User: The target is arsenate reductase from Bacteroidota.

Target sequence: MMGEIATSNRALILFYNPNSIIGKQVLAYAKAEGYAVRDVDILKTPFTGTQLEELADKLHLKIDGLVNKEHPDFKTHFEYSTFSDDDWIKIMRKNPHLIKEPIVLLGDKTIHVNTPSDILKL

Starting minibinder: SLEGMSPEEKEEHNEAMHNGAIEIRLDHLESLINQLAAAERAHGPGSEEARELRRQIRETLRQIRFPMSQGPVKEDLKERFLRLVRRLQ

The two are predicted to dock like this:
């Protein structure tokens, strides 16, 4: 067992859209609080289906709970549809901008972040 | 955000999303048709399993037909839809 940096309460993984204000604010706040941050641009580094399943499990959500259902593209093209879990994974992998972000992992805790101070809830 | 896109870029983006959503629904329809064929072989065409799959297929067909009428759809997706419908004949 080696190379496991995420075992400390000071090592934080941030999944975000770098074009979003909230994602940038969370990154800055976490660094100012002294966290070692591994930030991941979800548009450039696509989640695998397995990663999406793991995130849903860690967040205690069904797979479609990872989708930002308030996004105009979702409302226009996917609302009122009957989709399987595999279909939702395909949607999110092809359209990472529809994934509800930021998502923060610290130790064994995982949250969606609405405000930067939400990381204190970890 | 779609901010900063020209009207042409916004239309192209919307068209791509529209066709992508239809394609995913066609994937689902194909899966259901394959499952129906298997259920009919295993349990008969009048089985409860086959009837439930036919219900899901009807719903999925409705979810394909309406969007196909509402905007430009790639020809290969139209052809795929027709091929899948013929398998149900």
């Amino acid at each position: 067992m080696m190379g496991e940096i995420a075992t400390s309460n000071r090592a934080l993984i941030l999944f975000y859209n770098p074009n979003s204000i909230i994602g940038k604010q969370v990154l800055a706040y976490a660094k100012a609080e002294g966290y070692a941050v591994r930030d991941v641009d979800i548009l450039k580094t696509p989640f695998t289906g397995t990663q999406l399943e793991e995130l849903a499990d860690k967040l205690h959500l069904k797979i479609d709970g990872l989708v930002n259902k308030e996004h105009p593209d979702f409302k226009t093209h996917f609302e009122y549809s009957t989709f399987s879990d595999d279909d939702w994974i395909k949607i999110m992998r092809k359209n990472p901008h529809l994934i509800k972000e930021p998502i923060v992992l610290l130790g064994d805790k995982t949250i969606h972040v609405n405000t930067p101070s939400d990381i204190l809830k970890l | 955000s779609l901010e900063g896109m020209s009207p042409e870029e916004k239309e192209e983006h919307n068209e791509a999303m529209h066709n992508g959503a239809i394609e995913i629904r066609l994937d689902h329809l194909e899966s259901l048709i394959n499952q129906l064929a298997a259920a009919e072989r295993a349990h008969g065409p009048g089985s409860e399993e086959a009837r439930e799959l036919r219900r899901q297929i009807r719903e999925t067909l409705r979810q394909i037909r309406f969007p196909m009428s509402q905007g430009p759809v790639k020809e290969d997706l139209k052809e795929r839809f027709l091929r899948l419908v013929r398998r149900l004949q």

Reply: All structures and binding effects discussed here are computed predictions, not experimental measurements.

User: Does H28R in the binder weaken or strengthen binding?

Reply: It greatly strengthens predicted binding. H28, on the binder's first helix, only grazes the target's T82 and D87. Arginine lies against D87 and forms a salt bridge with it, probably because its length and positive charge suit that carboxylate. This variant becomes the template, the design on which further changes are made.

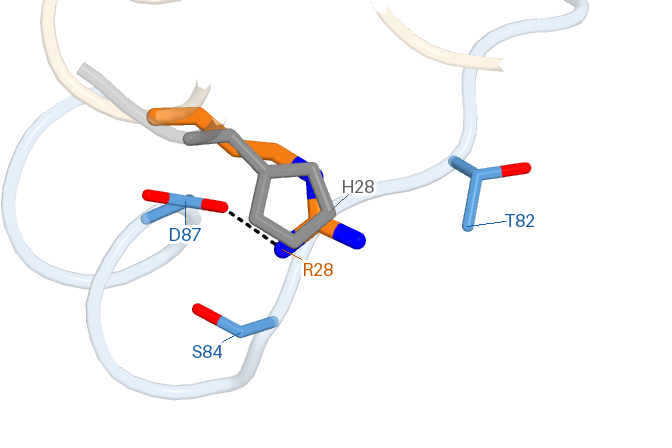
H28R beside target T82, S84 and D87, with the old side chain gray, the new one orange and target residues blue. Each close-up shows one of several predicted models, with close polar atoms joined by dashes; the discussion ignores those that don't recur across predictions.

User: Good or bad for binding: N14Y+I24T+R28K?

Reply: Very bad, by prediction. In the template, N14 hydrogen-bonds to target H77, I24 nestles among target F78, K90, I91 and K94, and R28 pairs with target D87. The variant has no reliable bound arrangement, so its contacts are unknown and no single change can be blamed. The template stays.

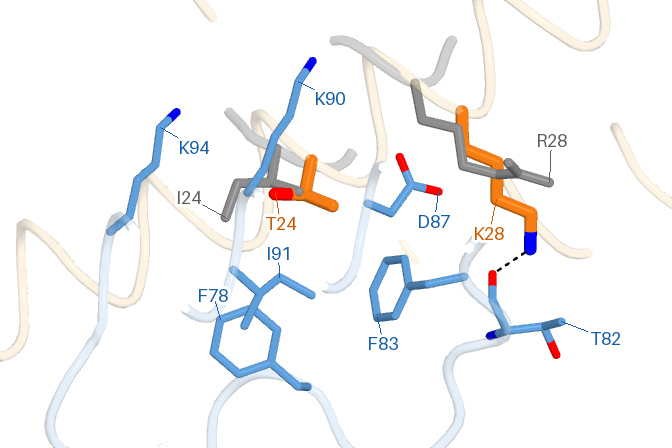
I24T and R28K near target F78, D87, K90, I91 and K94.

User: Is binding preserved, improved or reduced following R25M?

Reply: Sharply reduced, in the model. R25 hydrogen-bonds to the target's S81 and H77 backbone while resting on its F83. Methionine only brushes S81 and F83. In this template, it seems to give up polar links without gaining enough packing in return, so the change is dropped.

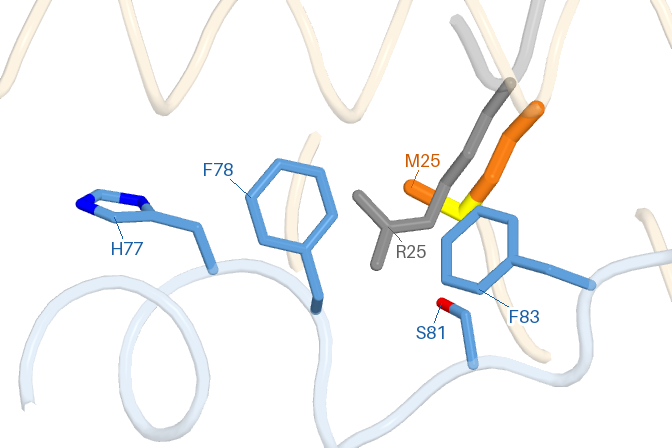
R25M with target H77, F78, S81 and F83.

User: Could you say whether H18S+A21Y+R28Y is favourable for binding?

Reply: No, it is predicted to be highly unfavourable. The template's H18 hardly meets target H77, but A21 sits against target H77 and F78, and R28 supplies a charge that tyrosine lacks. No dependable complex emerges. Crowding at 21 and loss of the salt bridge are both plausible causes.

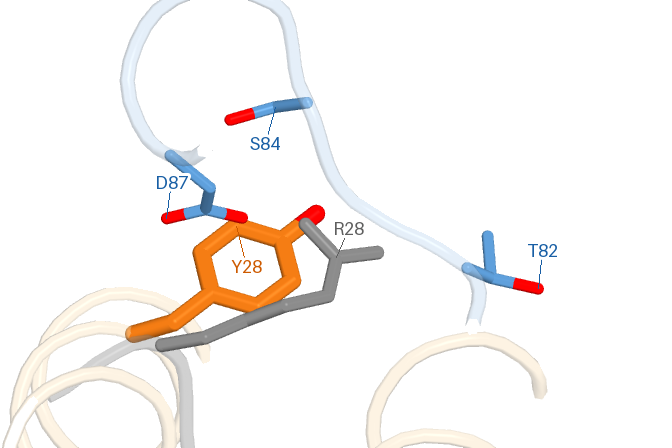
R28Y laid onto the template's pose, near target T82, S84 and D87.

User: Does H13R+N14K+I24W weaken or strengthen binding?

Reply: It severely weakens predicted binding. The template's H13 and N14 hydrogen-bond to target D73 and H77 respectively, and I24 fits beside target F78 and I91. The variant cannot be placed with confidence. Tryptophan may be too bulky at 24, though its effect is not isolated.

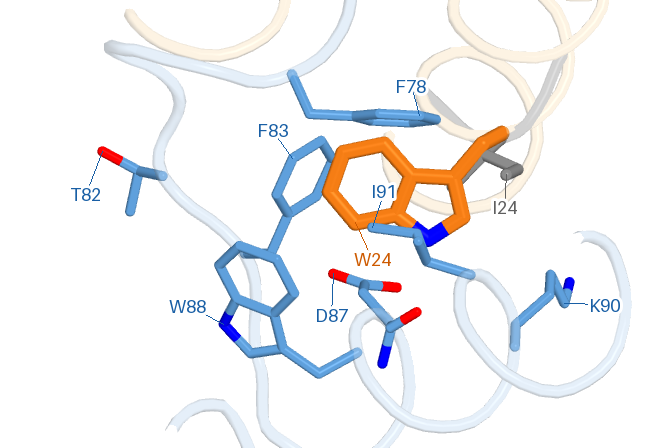
I24W overlaid on the template's pose, among target F78, F83, D87, K90 and I91.

User: Good or bad for binding: N14L?

Reply: Very bad, as modelled. Leucine cannot make asparagine's side-chain hydrogen bond to target H77, and the binder's placement becomes uncertain. Since the two side chains are broadly similar in size, this suggests that the position prefers a polar group.

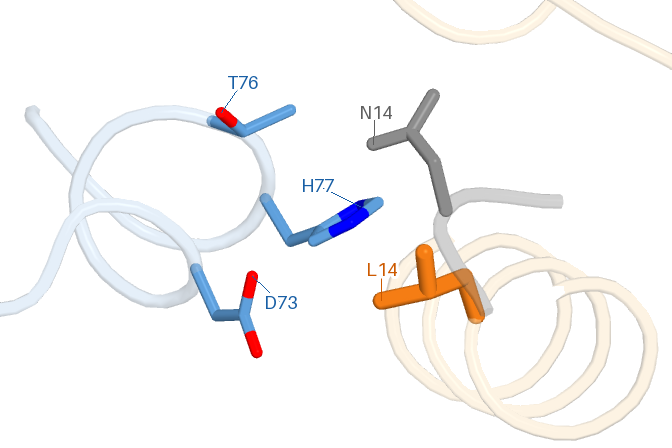
N14L near target D73, T76 and H77.

User: Is binding preserved, improved or reduced following R25Y?

Reply: Predicted binding is greatly reduced. Tyrosine keeps a hydrogen bond to target S81 and contact with F83, but loses arginine's bond to the target's H77 backbone. The binder's N14 also loses its bond to H77. The ring apparently does only part of arginine's job.

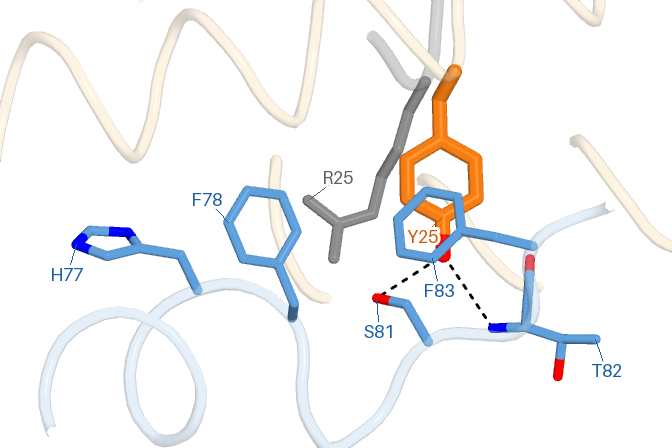
R25Y alongside target H77, F78, S81 and F83.

User: Is A21G a favourable change?

Reply: No, it is strongly unfavourable in the prediction. Alanine's methyl group tucks against target H77 and F78, whereas glycine scarcely reaches F78. The binder's M17 gains contact with F78, which is evidently not enough. Glycine probably leaves a gap, and its flexibility may also destabilise the first helix.

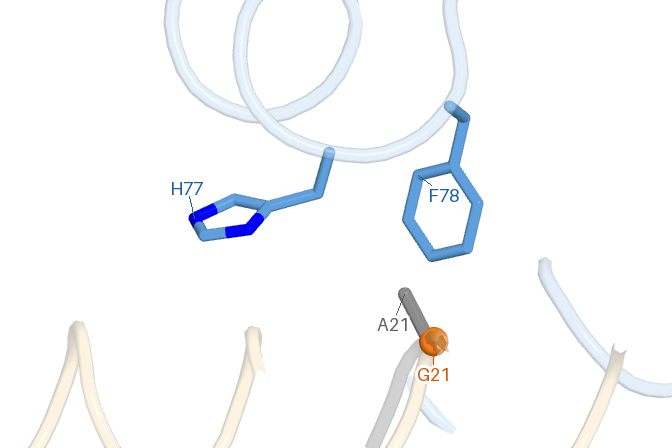
A21G facing target H77 and F78.

User: Does N14R+I24E+R28K weaken or strengthen binding?

Reply: It is expected to weaken binding greatly. The changes replace the binder's partners for target H77, the F78 and I91 patch, and D87, leaving no trustworthy model of the complex. Burying glutamate against that greasy patch could be costly, but the other changes may contribute.

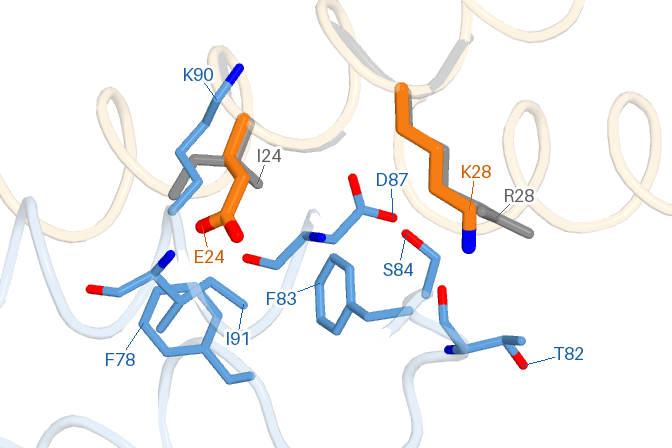
I24E and R28K laid onto the template's pose, near target F78, D87, K90 and I91.

User: Good or bad for binding: A21Y alone?

Reply: Very bad, according to the model. Alanine's close fit against target H77 and F78 gives way to an unresolved binding position, probably because there is no room for a ring. Together with the glycine result, this points to a space sized for a small side chain.

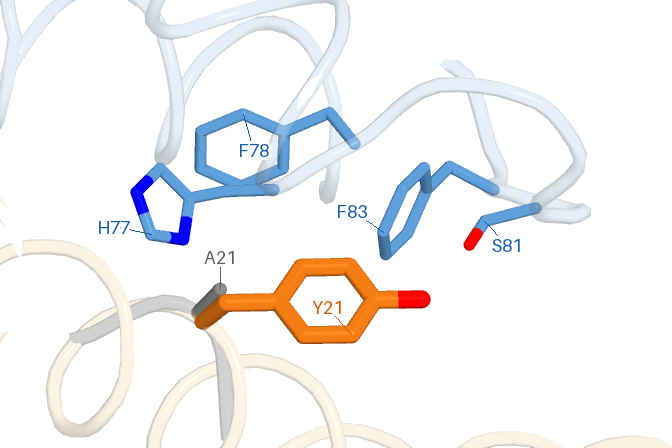
A21Y superimposed on the template's pose, with target H77, F78, S81 and F83.

User: Is binding preserved, improved or reduced following R25F?

Reply: Much reduced, by prediction. Phenylalanine rests on target S81 and F83 but makes neither of arginine's hydrogen bonds. The binder's N14 also loses its bond to target H77, while A21 and I24 lose contact with target F78. New links from binder E23 to target K94 and binder Q70 to target H77 do not appear to compensate.

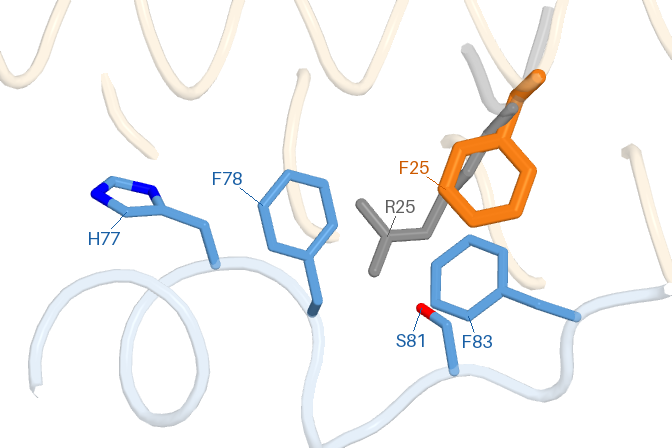
R25F beside target H77, F78, S81 and F83.

User: Would H18V+P45A+F66Y be favourable for binding?

Reply: It is predicted to be neutral. Valine at 18 skims target H77 much as histidine does. Neither the binder's loop position 45 nor its second-helix position 66 holds a steady target contact before or after, which may explain the tolerance. The template still carries only H28R.

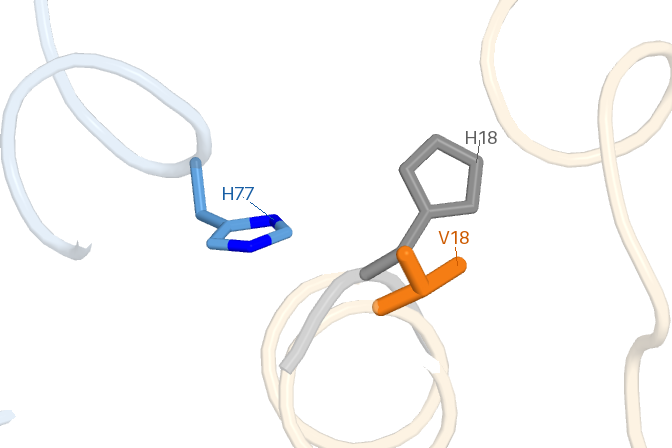
H18V next to target H77.

User: Does N14H weaken or strengthen binding?

Reply: Neither; predicted binding is about steady. Histidine leans against target H77 in place of asparagine's hydrogen bond. That particular bond therefore seems dispensable when another polar side chain maintains the contact. The template keeps N14.

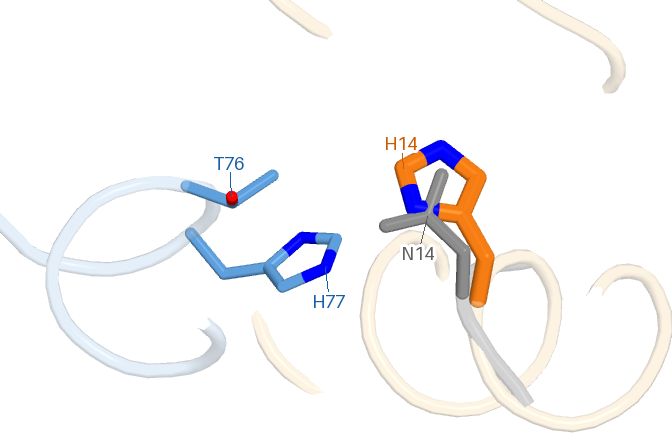
N14H with target T76 and H77.

User: Good or bad for binding: M17F?

Reply: Very bad, in the prediction. M17 lies among the target's D73, H77, N95 and H97, and with phenylalanine no convincing bound structure appears. Both residues are hydrophobic, so shape is the likelier problem: methionine can bend into a space that may exclude a rigid ring.

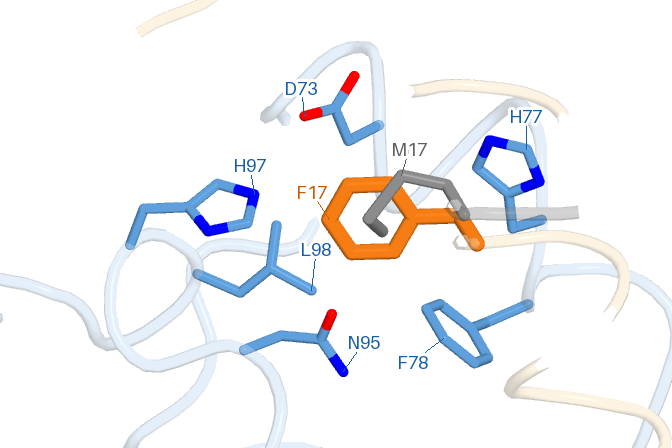
M17F amid target D73, H77, F78, N95 and H97.

User: Is binding preserved, improved or reduced following H13R+N14D+M17V?

Reply: Heavily reduced, as computed. R13 trades histidine's hydrogen bond to target D73 for a salt bridge. D14 still bonds to target H77, but brings a negative charge close to D73. V17 touches target H77 and F78 without methionine's reach to D73, N95 and H97. Farther along, the binder's R28 loses its salt bridge to target D87. Repulsion and lost contacts may together outweigh the new charge pair.

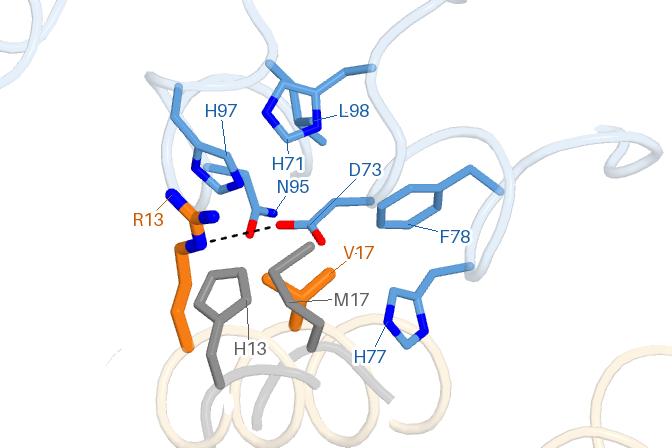
M17V and H13R near target D73, H77, F78, N95 and H97.

User: Could you say whether H18T+Q63A+P67N is favourable?

Reply: Yes, it is predicted to be favourable. On the second helix, N67 hydrogen-bonds to the target's H77 backbone, where proline has no steady contact. A63 gives up glutamine's bond to the target's T82 backbone and most of its contact with S81, while position 18 stays marginal. Elsewhere, binder E23 forms a salt bridge with target K94, and binder R25 and Q70 gain bonds to the backbones of target F78 and T76 respectively. Replacing proline may also relax the helix, but no change can be credited alone. All three enter the template.

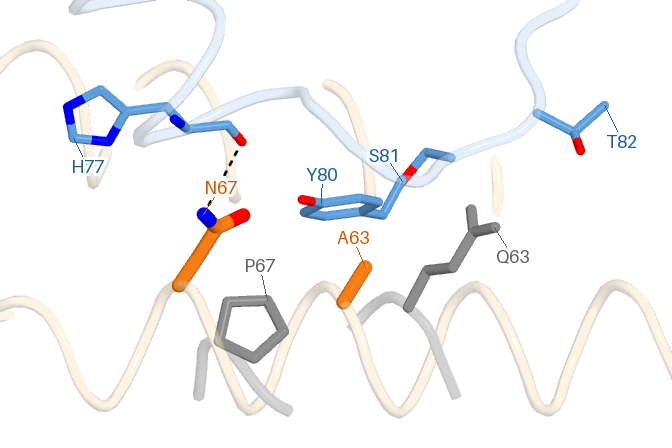
Q63A and P67N with target H77, Y80, S81 and T82.

User: Does R25M+Q56L+E59I weaken or strengthen binding?

Reply: It strengthens predicted binding. M25 loses arginine's hydrogen bonds but lies against target F78, S81 and F83. L56 reaches target T82, where glutamine has no lasting contact, and I59 exchanges glutamate's hydrogen bonds to T82 for packing against S81 and T82. Binder R28 and N67 gain hydrogen bonds to target T82 and H77 respectively, although binder Q70 loses its bond to target T76.

R25M alone is strongly harmful in the earlier template's prediction, so its surroundings seem to matter. Methionine may work here as part of a nonpolar surface with L56, I59 and A63. This variant becomes the template.

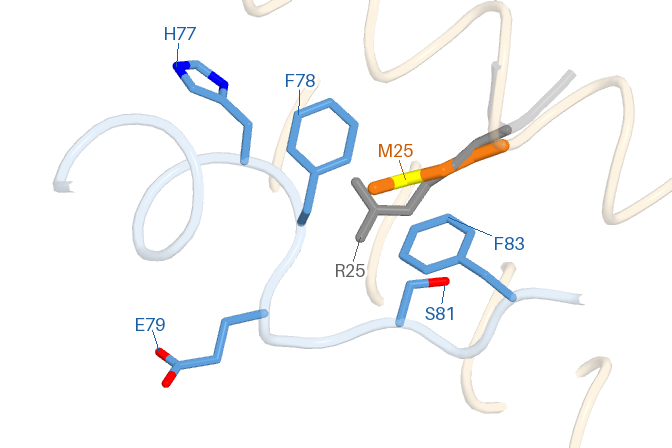
R25M among target H77, F78, S81 and F83.

User: Which design is best overall, and what does this target want from a binder?

Reply: The best carries H18T+R25M+H28R+Q56L+E59I+Q63A+P67N. It has a confidently modelled interface and is predicted to bind far better than the starting design.

Its sequence: SLEGMSPEEKEEHNEAMTNGAIEIMLDRLESLINQLAAAERAHGPGSEEARELRRLIRITLRAIRFNMSQGPVKEDLKERFLRLVRRLQ

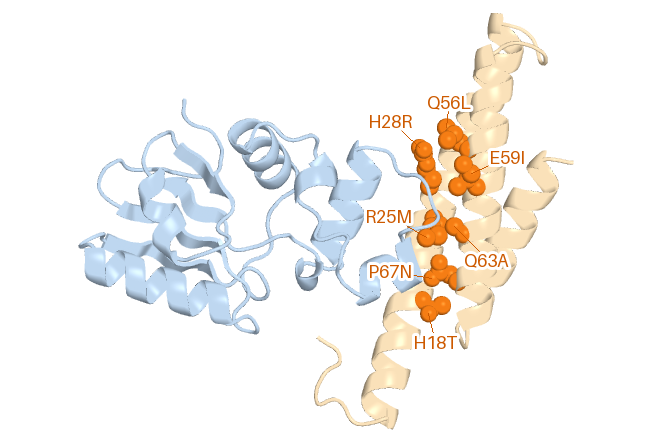
The whole final complex, with the target pale blue, the binder pale orange and side chains that differ from the start as orange spheres.

The predictions favour a first helix with closely fitted nonpolar side chains: flexible M17 among target D73, H77, N95 and H97, small A21 against target F78, and I24 by target F78 and I91. Polar residues flank them. At one end, H13 bonds to target D73, and asparagine or histidine at 14 meets target H77. At the other, R28 pairs with target D87, the clearest single gain, while E23 and D27 pair with target K94 and K90.

Along the target's loop from Y80 to F83, the predictions favour M25 in company with the second helix's L56, I59, A63 and F66, with N67 bonding to target H77 nearby. Without the second-helix changes, arginine is the best residue tried at 25. Binder positions 18 and 45 appear tolerant.

They disfavour leucine at 14, phenylalanine at 17, glycine or tyrosine at 21, and replacing R25 with methionine or an aromatic ring alone. Combinations that replace I24 or R28, or put a negative charge near target D73, also fare poorly, though those effects are not isolated.